Nanobody substitutions against a cupin

The starting design is a 121-residue nanobody (VHH), modelled with its framework and all three CDRs against a cupin from the Bacteroidota/Chlorobiota group. All structures and binding effects described here are computed, not measured.

Target sequence: MEKHSIKKFITKSFNEPDEKTGLPGAILESVQLGELTIHRMTFEPGWRWTASLPEILGTETCEFEHPAWILLSGRFVVKMNDGRTQEYGPGDLGMIPPGHDAWVKGDAPVVALDIQINR

Starting nanobody: QVQLVESGGGLVQAGDSLRLSCAASGLTSSINSMGWFRQAPGREREFVASIQLGNGRTYGTDSVKGRFAISRDNAKNTMYLQMNSLKPEDTAVYYCAAFDPGIGLLNQDYWGQGTQVTVSS

The two are predicted to dock like this:
């Protein structure tokens, strides 16, 4: 496996994200950080992936993978297409394969990070 | 190479209609849907409407429901947004987008350069 060393001293802030996109019940903020893309996602209570995103993306479930999912606040459930289910609370981390649904649990908004390696 | 080019923006009065066009070229077979987003000054870019390429099914946000209609001419490879009963709050740059379900909204979809719509009161 090839190992990469970082070369740049880079500072970014989610106060000035590179992109900010509003969806029904959700806000997605993206920051490019060298070889990484960091997403901060905010989901309102009642949000569920399958409530609106199939209509927008043209698929029945989330086909995107999350190599590093980090829950910062609120509670969030991921259900894999094969039925495996995991609830995330503050401080929980996950690796989530393609083929899942997800929703906010409870009455508090969810804030989470998703860390992607740029390819 | 995927390219999306919006046209049809302009200055109109409240209550007017306007039709936006998005000419698409180079769409790959992995792209399942197209849609419109808009960005008003000082606000985040927000979803407006979408159309699934395989079955023509459409979806629009509550704020535009009943006023805007998305459609597509498969022969011309062109997507449209018919905007009726325009309001000053519809003022924004309108962006055409195309979506690959494996990439989604997280790792960048295909976007046009935008067309300005201004609705005066």
């Amino acid at each position: 496996m090839e190992k990469h060393s970082i070369k740049k001293f880079i500072t970014k802030s989610f106060n000035e994200p590179d992109e900010k996109t509003g969806l029904p019940g959700a806000i997605l903020e993206s920051v490019q950080l060298g070889e990484l893309t960091i997403h901060r996602m905010t989901f309102e209570p009642g949000w569920r992936w399958t409530a609106s995103l199939p209509e927008i993306l043209g698929t029945e479930t989330c086909e995107f993978e999350h190599p590093a999912w980090i829950l910062l606040s609120g509670r969030f459930v991921v259900k894999m297409n094969d039925g495996r289910t995991q609830e995330y609370g503050p401080g929980d981390l996950g690796m989530i394969p393609p083929g899942h649904d997800a929703w906010v649990k409870g009455d508090a908004p969810v804030v989470a990070l998703d860390i992607q390696i740029n390819r | 190479q995927v390219q999306l080019v919006e046209s049809g923006g302009g200055l109109v009065q409240a209550g007017d209609s306007l039709r936006l066009s998005c000419a698409a070229s180079g769409l790959t077979s992995s792209i399942n849907s197209m849609g419109w987003f808009r960005q008003a000054p000082g606000r985040e870019r927000e979803f407006v409407a979408s159309i699934q390429l395989g079955n023509g099914r459409t979806y629009g946000t509550d704020s535009v429901k009943g006023r805007f209609a998305i459609s597509r001419d498969n022969a011309k490879n062109t997507m449209y947004l018919q905007m009726n009963s325009l309001k000053p709050e519809d003022t924004a740059v309108y962006y055409c987008a195309a979506f690959d379900p494996g990439i989604g909204l997280l790792n960048q979809d295909y976007w046009g350069q935008g067309t300005q719509v201004t609705v005066s009161s």

Numbering runs sequentially along each chain, not by an antibody scheme. The binder's framework residues F37, E44, R45 and F47 meet the target's E19 to L23 stretch, where R45 forms a salt bridge with E19. Binder S33 and S50 hydrogen-bond to the backbone of the target's E55 to L57 helical turn, and binder N32 to that of target G58. CDR3 lays F99 against target I56 and L57 and reaches across to target H39 and F64. Every substitution is in the binder, and each mutant is built on and compared with the running best.

L106P with Q108P, both in CDR3, ranks worse. Binder L106 rests on target H39 and F64 and makes a backbone hydrogen bond to H39, whereas P106 lies by target L23 and L53. Position 108 loses a faint contact with target E19. Proline restricts the backbone and has no amide hydrogen, so the pair probably reshapes the loop, though their effects cannot be separated.

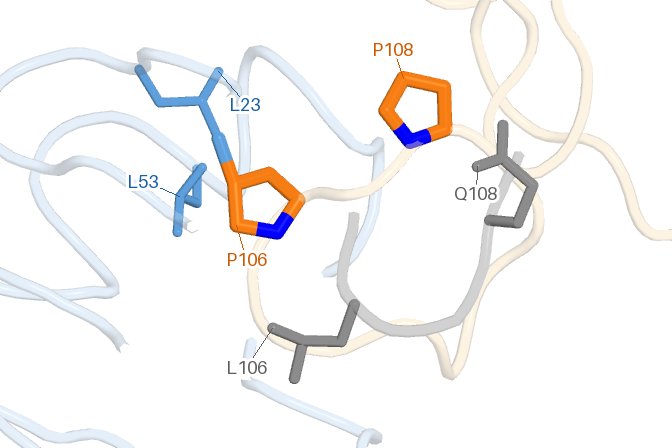
L106P and Q108P near target L23 and L53, with the old binder laid onto the new pose, old side chains gray, new ones orange and target residues blue. In every panel, a dashed line is a polar contact in that particular model; the text goes by what most predictions agree on, which may be fewer bonds.

G102K ranks better and becomes the running best. The CDR3 glycine only grazes target E63 and F64, while the lysine lies against E63. A positive side chain plausibly suits this acidic neighbour, although no salt bridge appears.

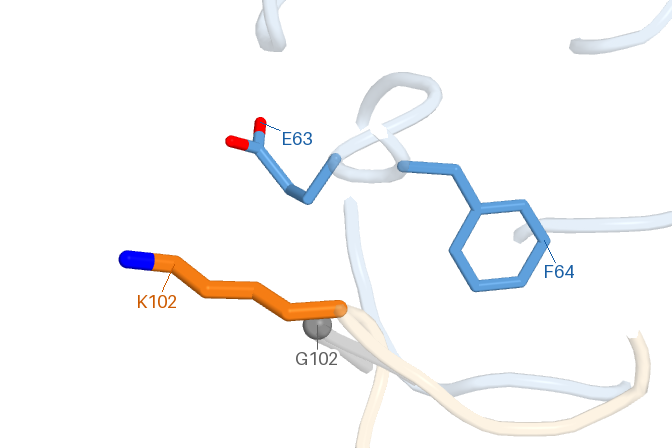
G102K beside target E63 and F64.

With S50A in CDR2, the ranking is about the same, and the serine stays. Its hydrogen bond to the backbone of target E55 gives way to alanine's contact with target I56. The small nonpolar contact may offset the lost bond.

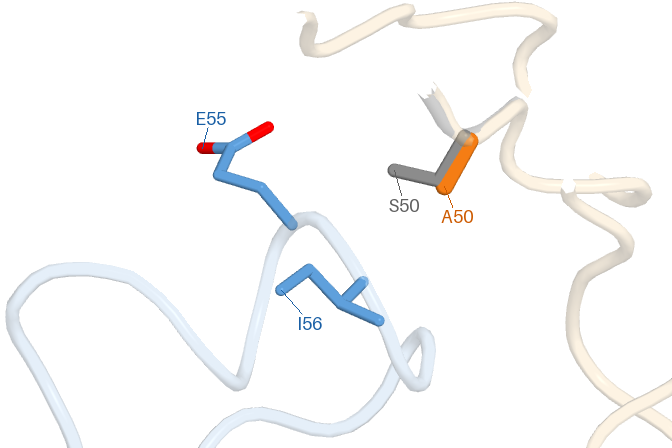
S50A beside target E55 and I56.

Q108Y ranks far worse. The glutamine only brushes target R119, but the tyrosine reaches target L57 and hydrogen-bonds to the backbone of I56. Meanwhile binder S33, L105 and L106 lose side-by-side contact with target L57, L23 and H39, respectively. The bulky ring may gain its foothold by disturbing the fit around it.

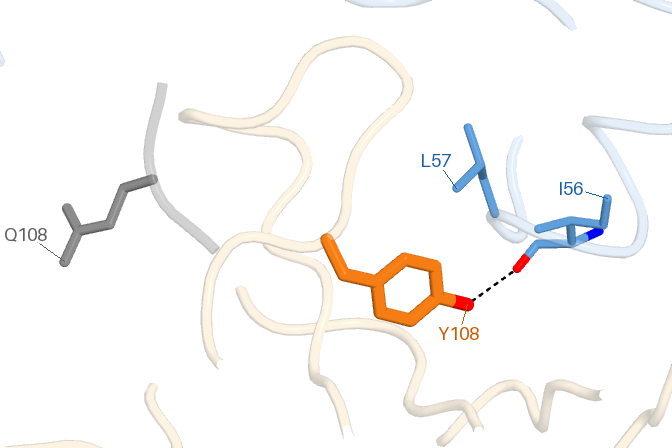
Q108Y near target I56 and L57, with the old binder laid onto the new pose.

The F99A mutant ranks worse. Alanine at this CDR3 position still touches target L57, but presumably covers much less of that greasy side chain than the ring does. Binder Y59 also loses contact with target S52.

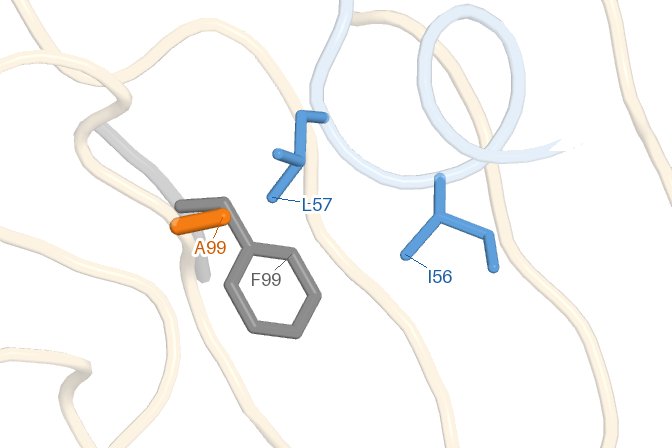
F99A beside target I56 and L57.

Together, L106F and N107E leave the ranking about level and are not kept. The phenylalanine retains the leucine's contacts with target H39, M41 and F64 and adds L28, but the backbone hydrogen bond to H39 goes. Position 107, only loosely near target H39 and Q116, loses touch as glutamate.

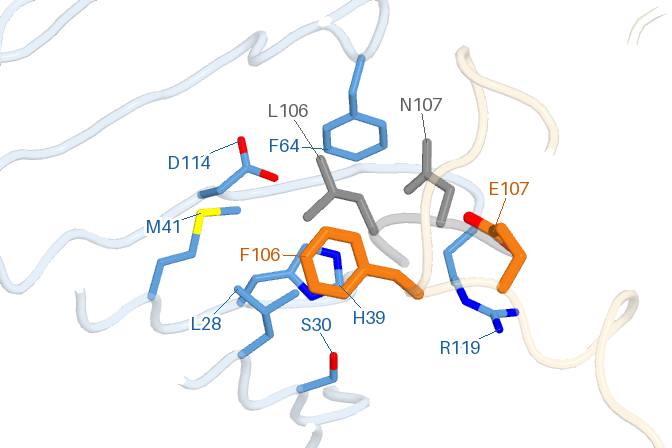
L106F and N107E with target L28, H39, M41, F64 and nearby residues.

L106Y also ranks about the same, so leucine remains. The tyrosine sits against target L28, H39 and F64, giving up M41 and the hydrogen bond to H39. This patch seems to accept an aromatic ring from position 106 without rewarding it.

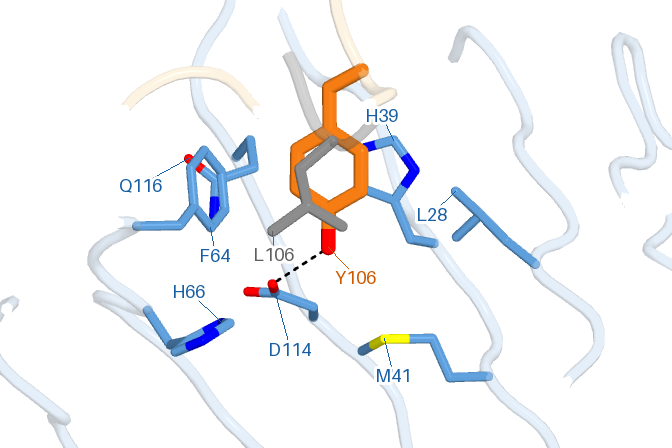
L106Y among target L28, H39, M41 and F64.

N107G makes little difference to the ranking and is set aside. The asparagine skims target H39 and Q116, and the glycine makes no lasting contact, which suggests that this side chain contributes little.

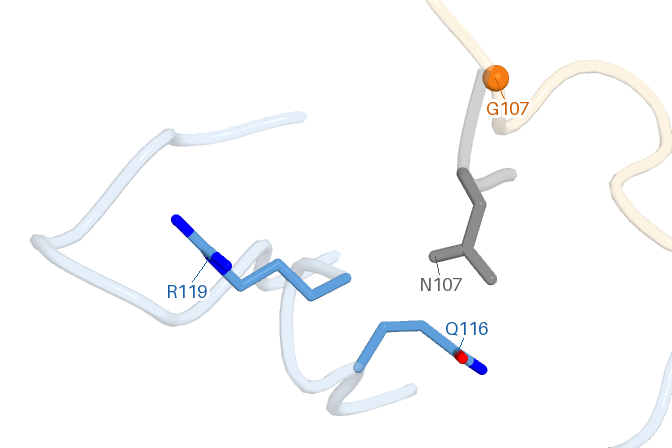
N107G near target Q116 and R119.

S33D with G104S ranks far worse. In the running best, CDR1's S33 hydrogen-bonds to the backbone of target I56 and L57, and CDR3's G104 lightly touches target F64. The mutant cannot be placed reliably, so there are no new contacts to read. Aspartate would be a poor partner for backbone carbonyls, but either substitution could be responsible.

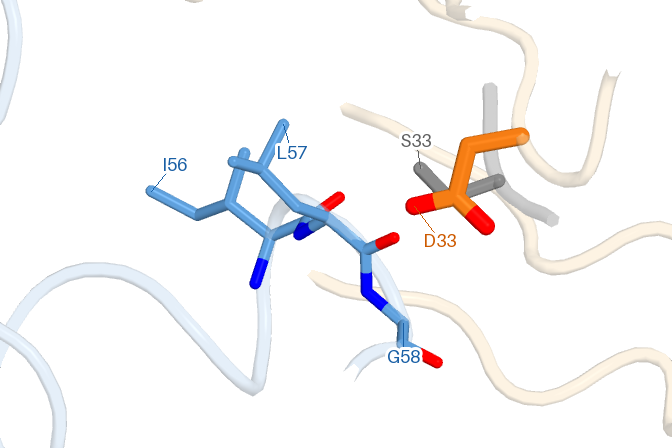
S33D beside target I56, L57 and G58.

N32L with Y59S ranks better, and both are carried forward. In CDR1, the leucine stays against target G58 without the asparagine's hydrogen bond. In CDR2, the serine keeps only target E55, where the tyrosine also reached target S52 and I56. Elsewhere, binder P101 gains target E63 and binder L106 gains target E19. The binder may be settling slightly differently, but this mutant alone cannot divide the credit.

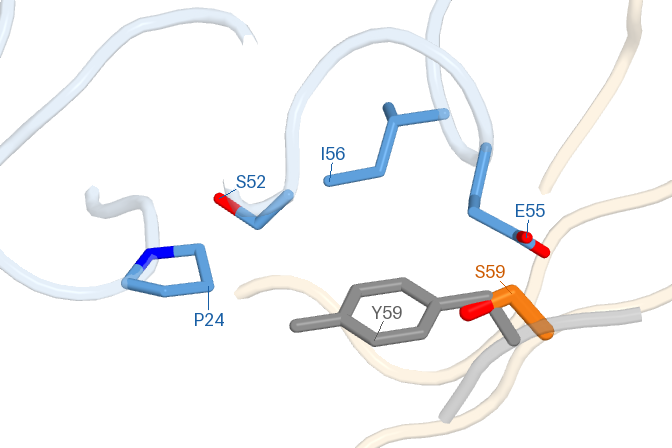
Y59S with target P24, S52, E55 and I56.

Combining L32G and L106Y gives a mutant that ranks worse. The glycine hardly reaches target L57 and G58. The tyrosine leaves the leucine's contacts with target E19, E29 and S30 for M41, F64 and a hydrogen bond to D114. Since L106Y was neutral earlier, losing L32 is the likelier cause, though the background has changed.

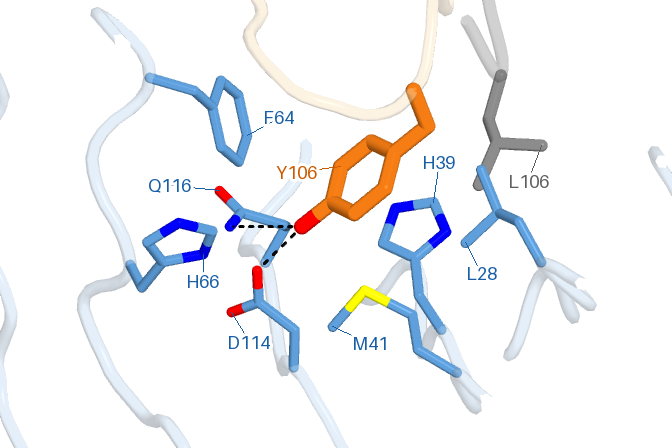
L106Y near target L28, H39, M41, F64 and D114, with the old binder laid onto the new pose.

Reverting position 32 alone, L32N, ranks worse. The asparagine restores the hydrogen bond to target G58, yet binder R45 loses its hydrogen bond to target T21, and binder P101 and L105 part from target E63 and L28. This isolates a benefit of leucine, perhaps because nonpolar contact with G58 permits a better overall seating.

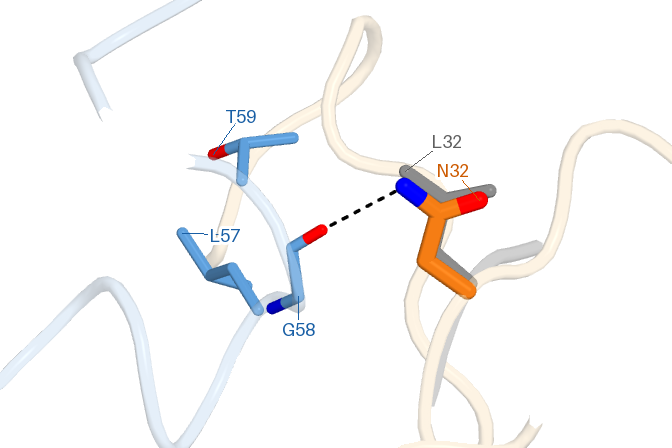
L32N beside target L57, G58 and T59.

P101V ranks worse. The valine keeps the proline's contact with target T59 but not E63, and binder L106 comes away from target E19, L28 and S30. The proline ring probably holds CDR3 in a shape that serves residues further along the loop.

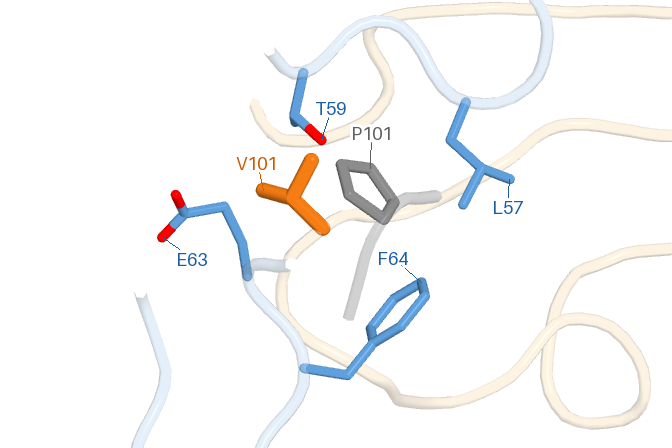
P101V with target L57, T59, E63 and F64.

G104F ranks better and joins the running best. Where the glycine only grazes target F64, the phenylalanine rests against target L28, H39 and F64, a largely nonpolar and aromatic patch well suited to a ring. Binder L106 gives up target H39 and gains K20 and T21, so the two side chains appear to share out the surface.

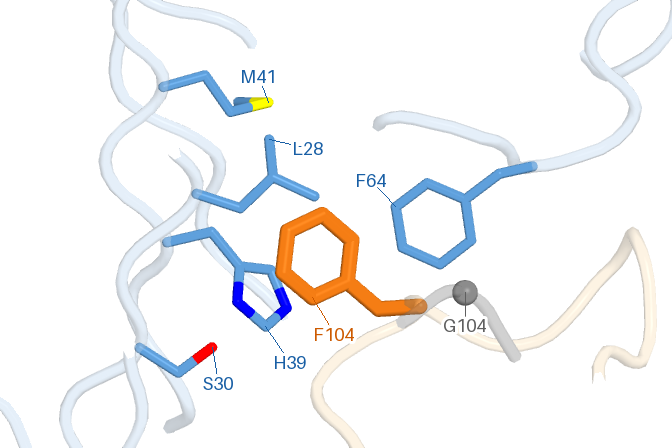
G104F among target L28, S30, H39, M41 and F64.

The CDR2 pair R57G and S59Y ranks worse. Binder R57's salt bridge with target E55 disappears, while the tyrosine regains target S52 and I56. Further away, binder P101 loses target E63 and its backbone hydrogen bond with F64, and binder F104 also loses F64. The extra contact at CDR2 may come at CDR3's expense.

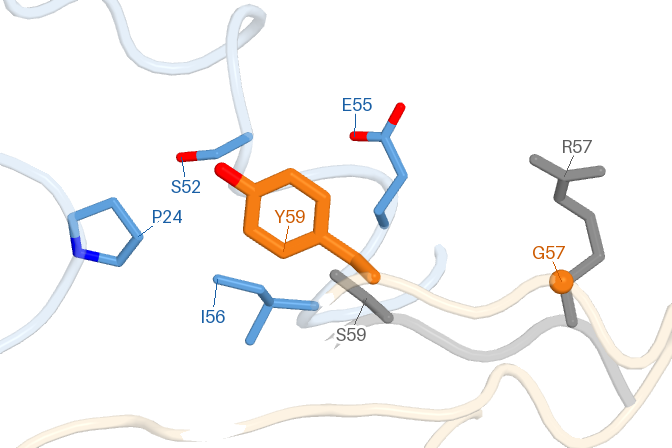
S59Y and R57G with target P24, S52, E55 and I56.

For S33V, the ranking is far worse. The valine touches target L57 but cannot make the serine's hydrogen bond to the backbone of target I56. Binder S50 also loses target I56, and binder R57 its salt bridge. Together with the earlier aspartate mutant, this suggests that the site needs a small hydrogen-bond donor.

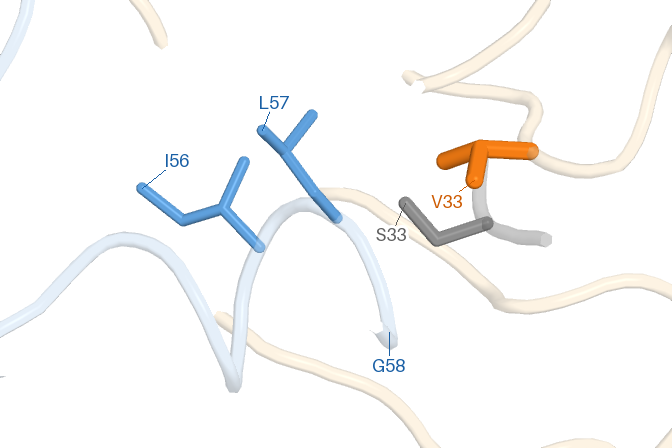
S33V beside target I56, L57 and G58.

L32R with I103G ranks worse. The arginine lies against target G58 as the leucine does, and position 103 only skims target F64 either way. These local contacts do not explain the drop, although binder R57 loses its salt bridge and binder L106 leaves target E19 and K20.

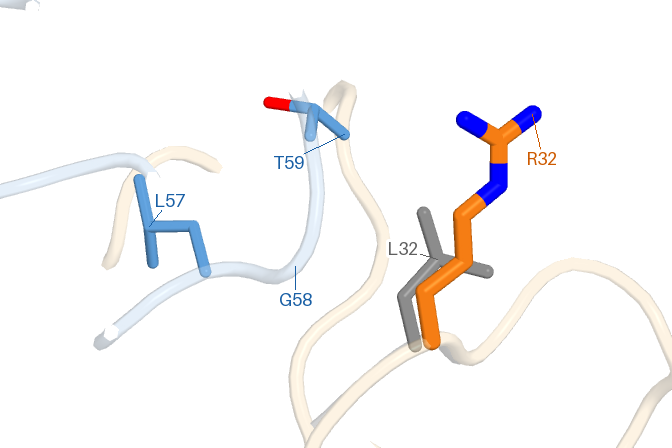
L32R beside target L57, G58 and T59.

R57G alone ranks about the same and is not kept. The salt bridge with target E55 is lost and the glycine replaces it with nothing, so that bridge seems dispensable. This points to S59Y as the likely cost in the earlier CDR2 pair.

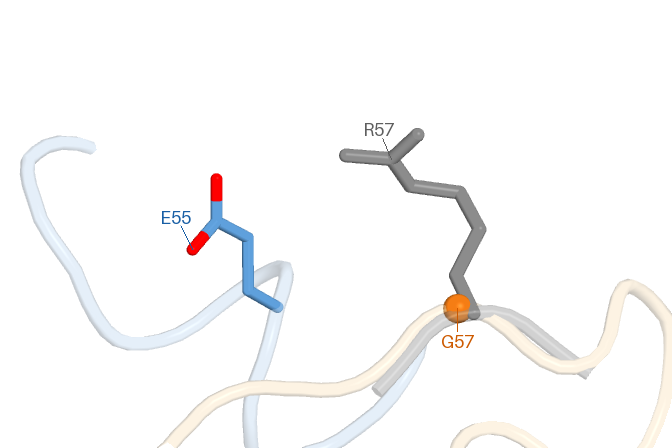
R57G near target E55.

The best design carries N32L, Y59S, G102K and G104F. It ranks far better than the start, and its interface is predicted with confidence.

Final nanobody: QVQLVESGGGLVQAGDSLRLSCAASGLTSSILSMGWFRQAPGREREFVASIQLGNGRTSGTDSVKGRFAISRDNAKNTMYLQMNSLKPEDTAVYYCAAFDPKIFLLNQDYWGQGTQVTVSS

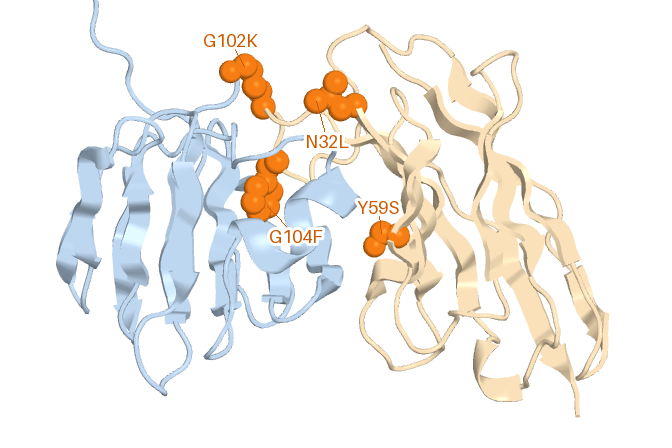
The final complex, with the target pale blue, the binder pale orange and side chains that differ from the start as orange spheres.

The predictions favor a binder that holds this cupin in three places. At the target's E19 to L23 stretch, binder F37, E44, R45 and F47 supply nonpolar contact, salt bridges and backbone hydrogen bonds, though none of them was varied. Along target E55 to G58, the preference is for a small hydroxyl at binder position 33, a large hydrophobic side chain at 99, leucine at 32 and probably a small residue at 59. Around target L28, H39, E63 and F64, it is for proline at binder position 101, lysine at 102 and an aromatic ring at 104, with leucine at 106 reaching toward the first stretch.

Binder positions 50, 57 and 107 tolerate the smaller residues tried. The predictions argue against replacing binder S33, trimming F99, putting tyrosine at 108 or placing prolines at both 106 and 108. They also caution against prizing a new hydrogen bond for its own sake, since several mutants gain one and still rank worse.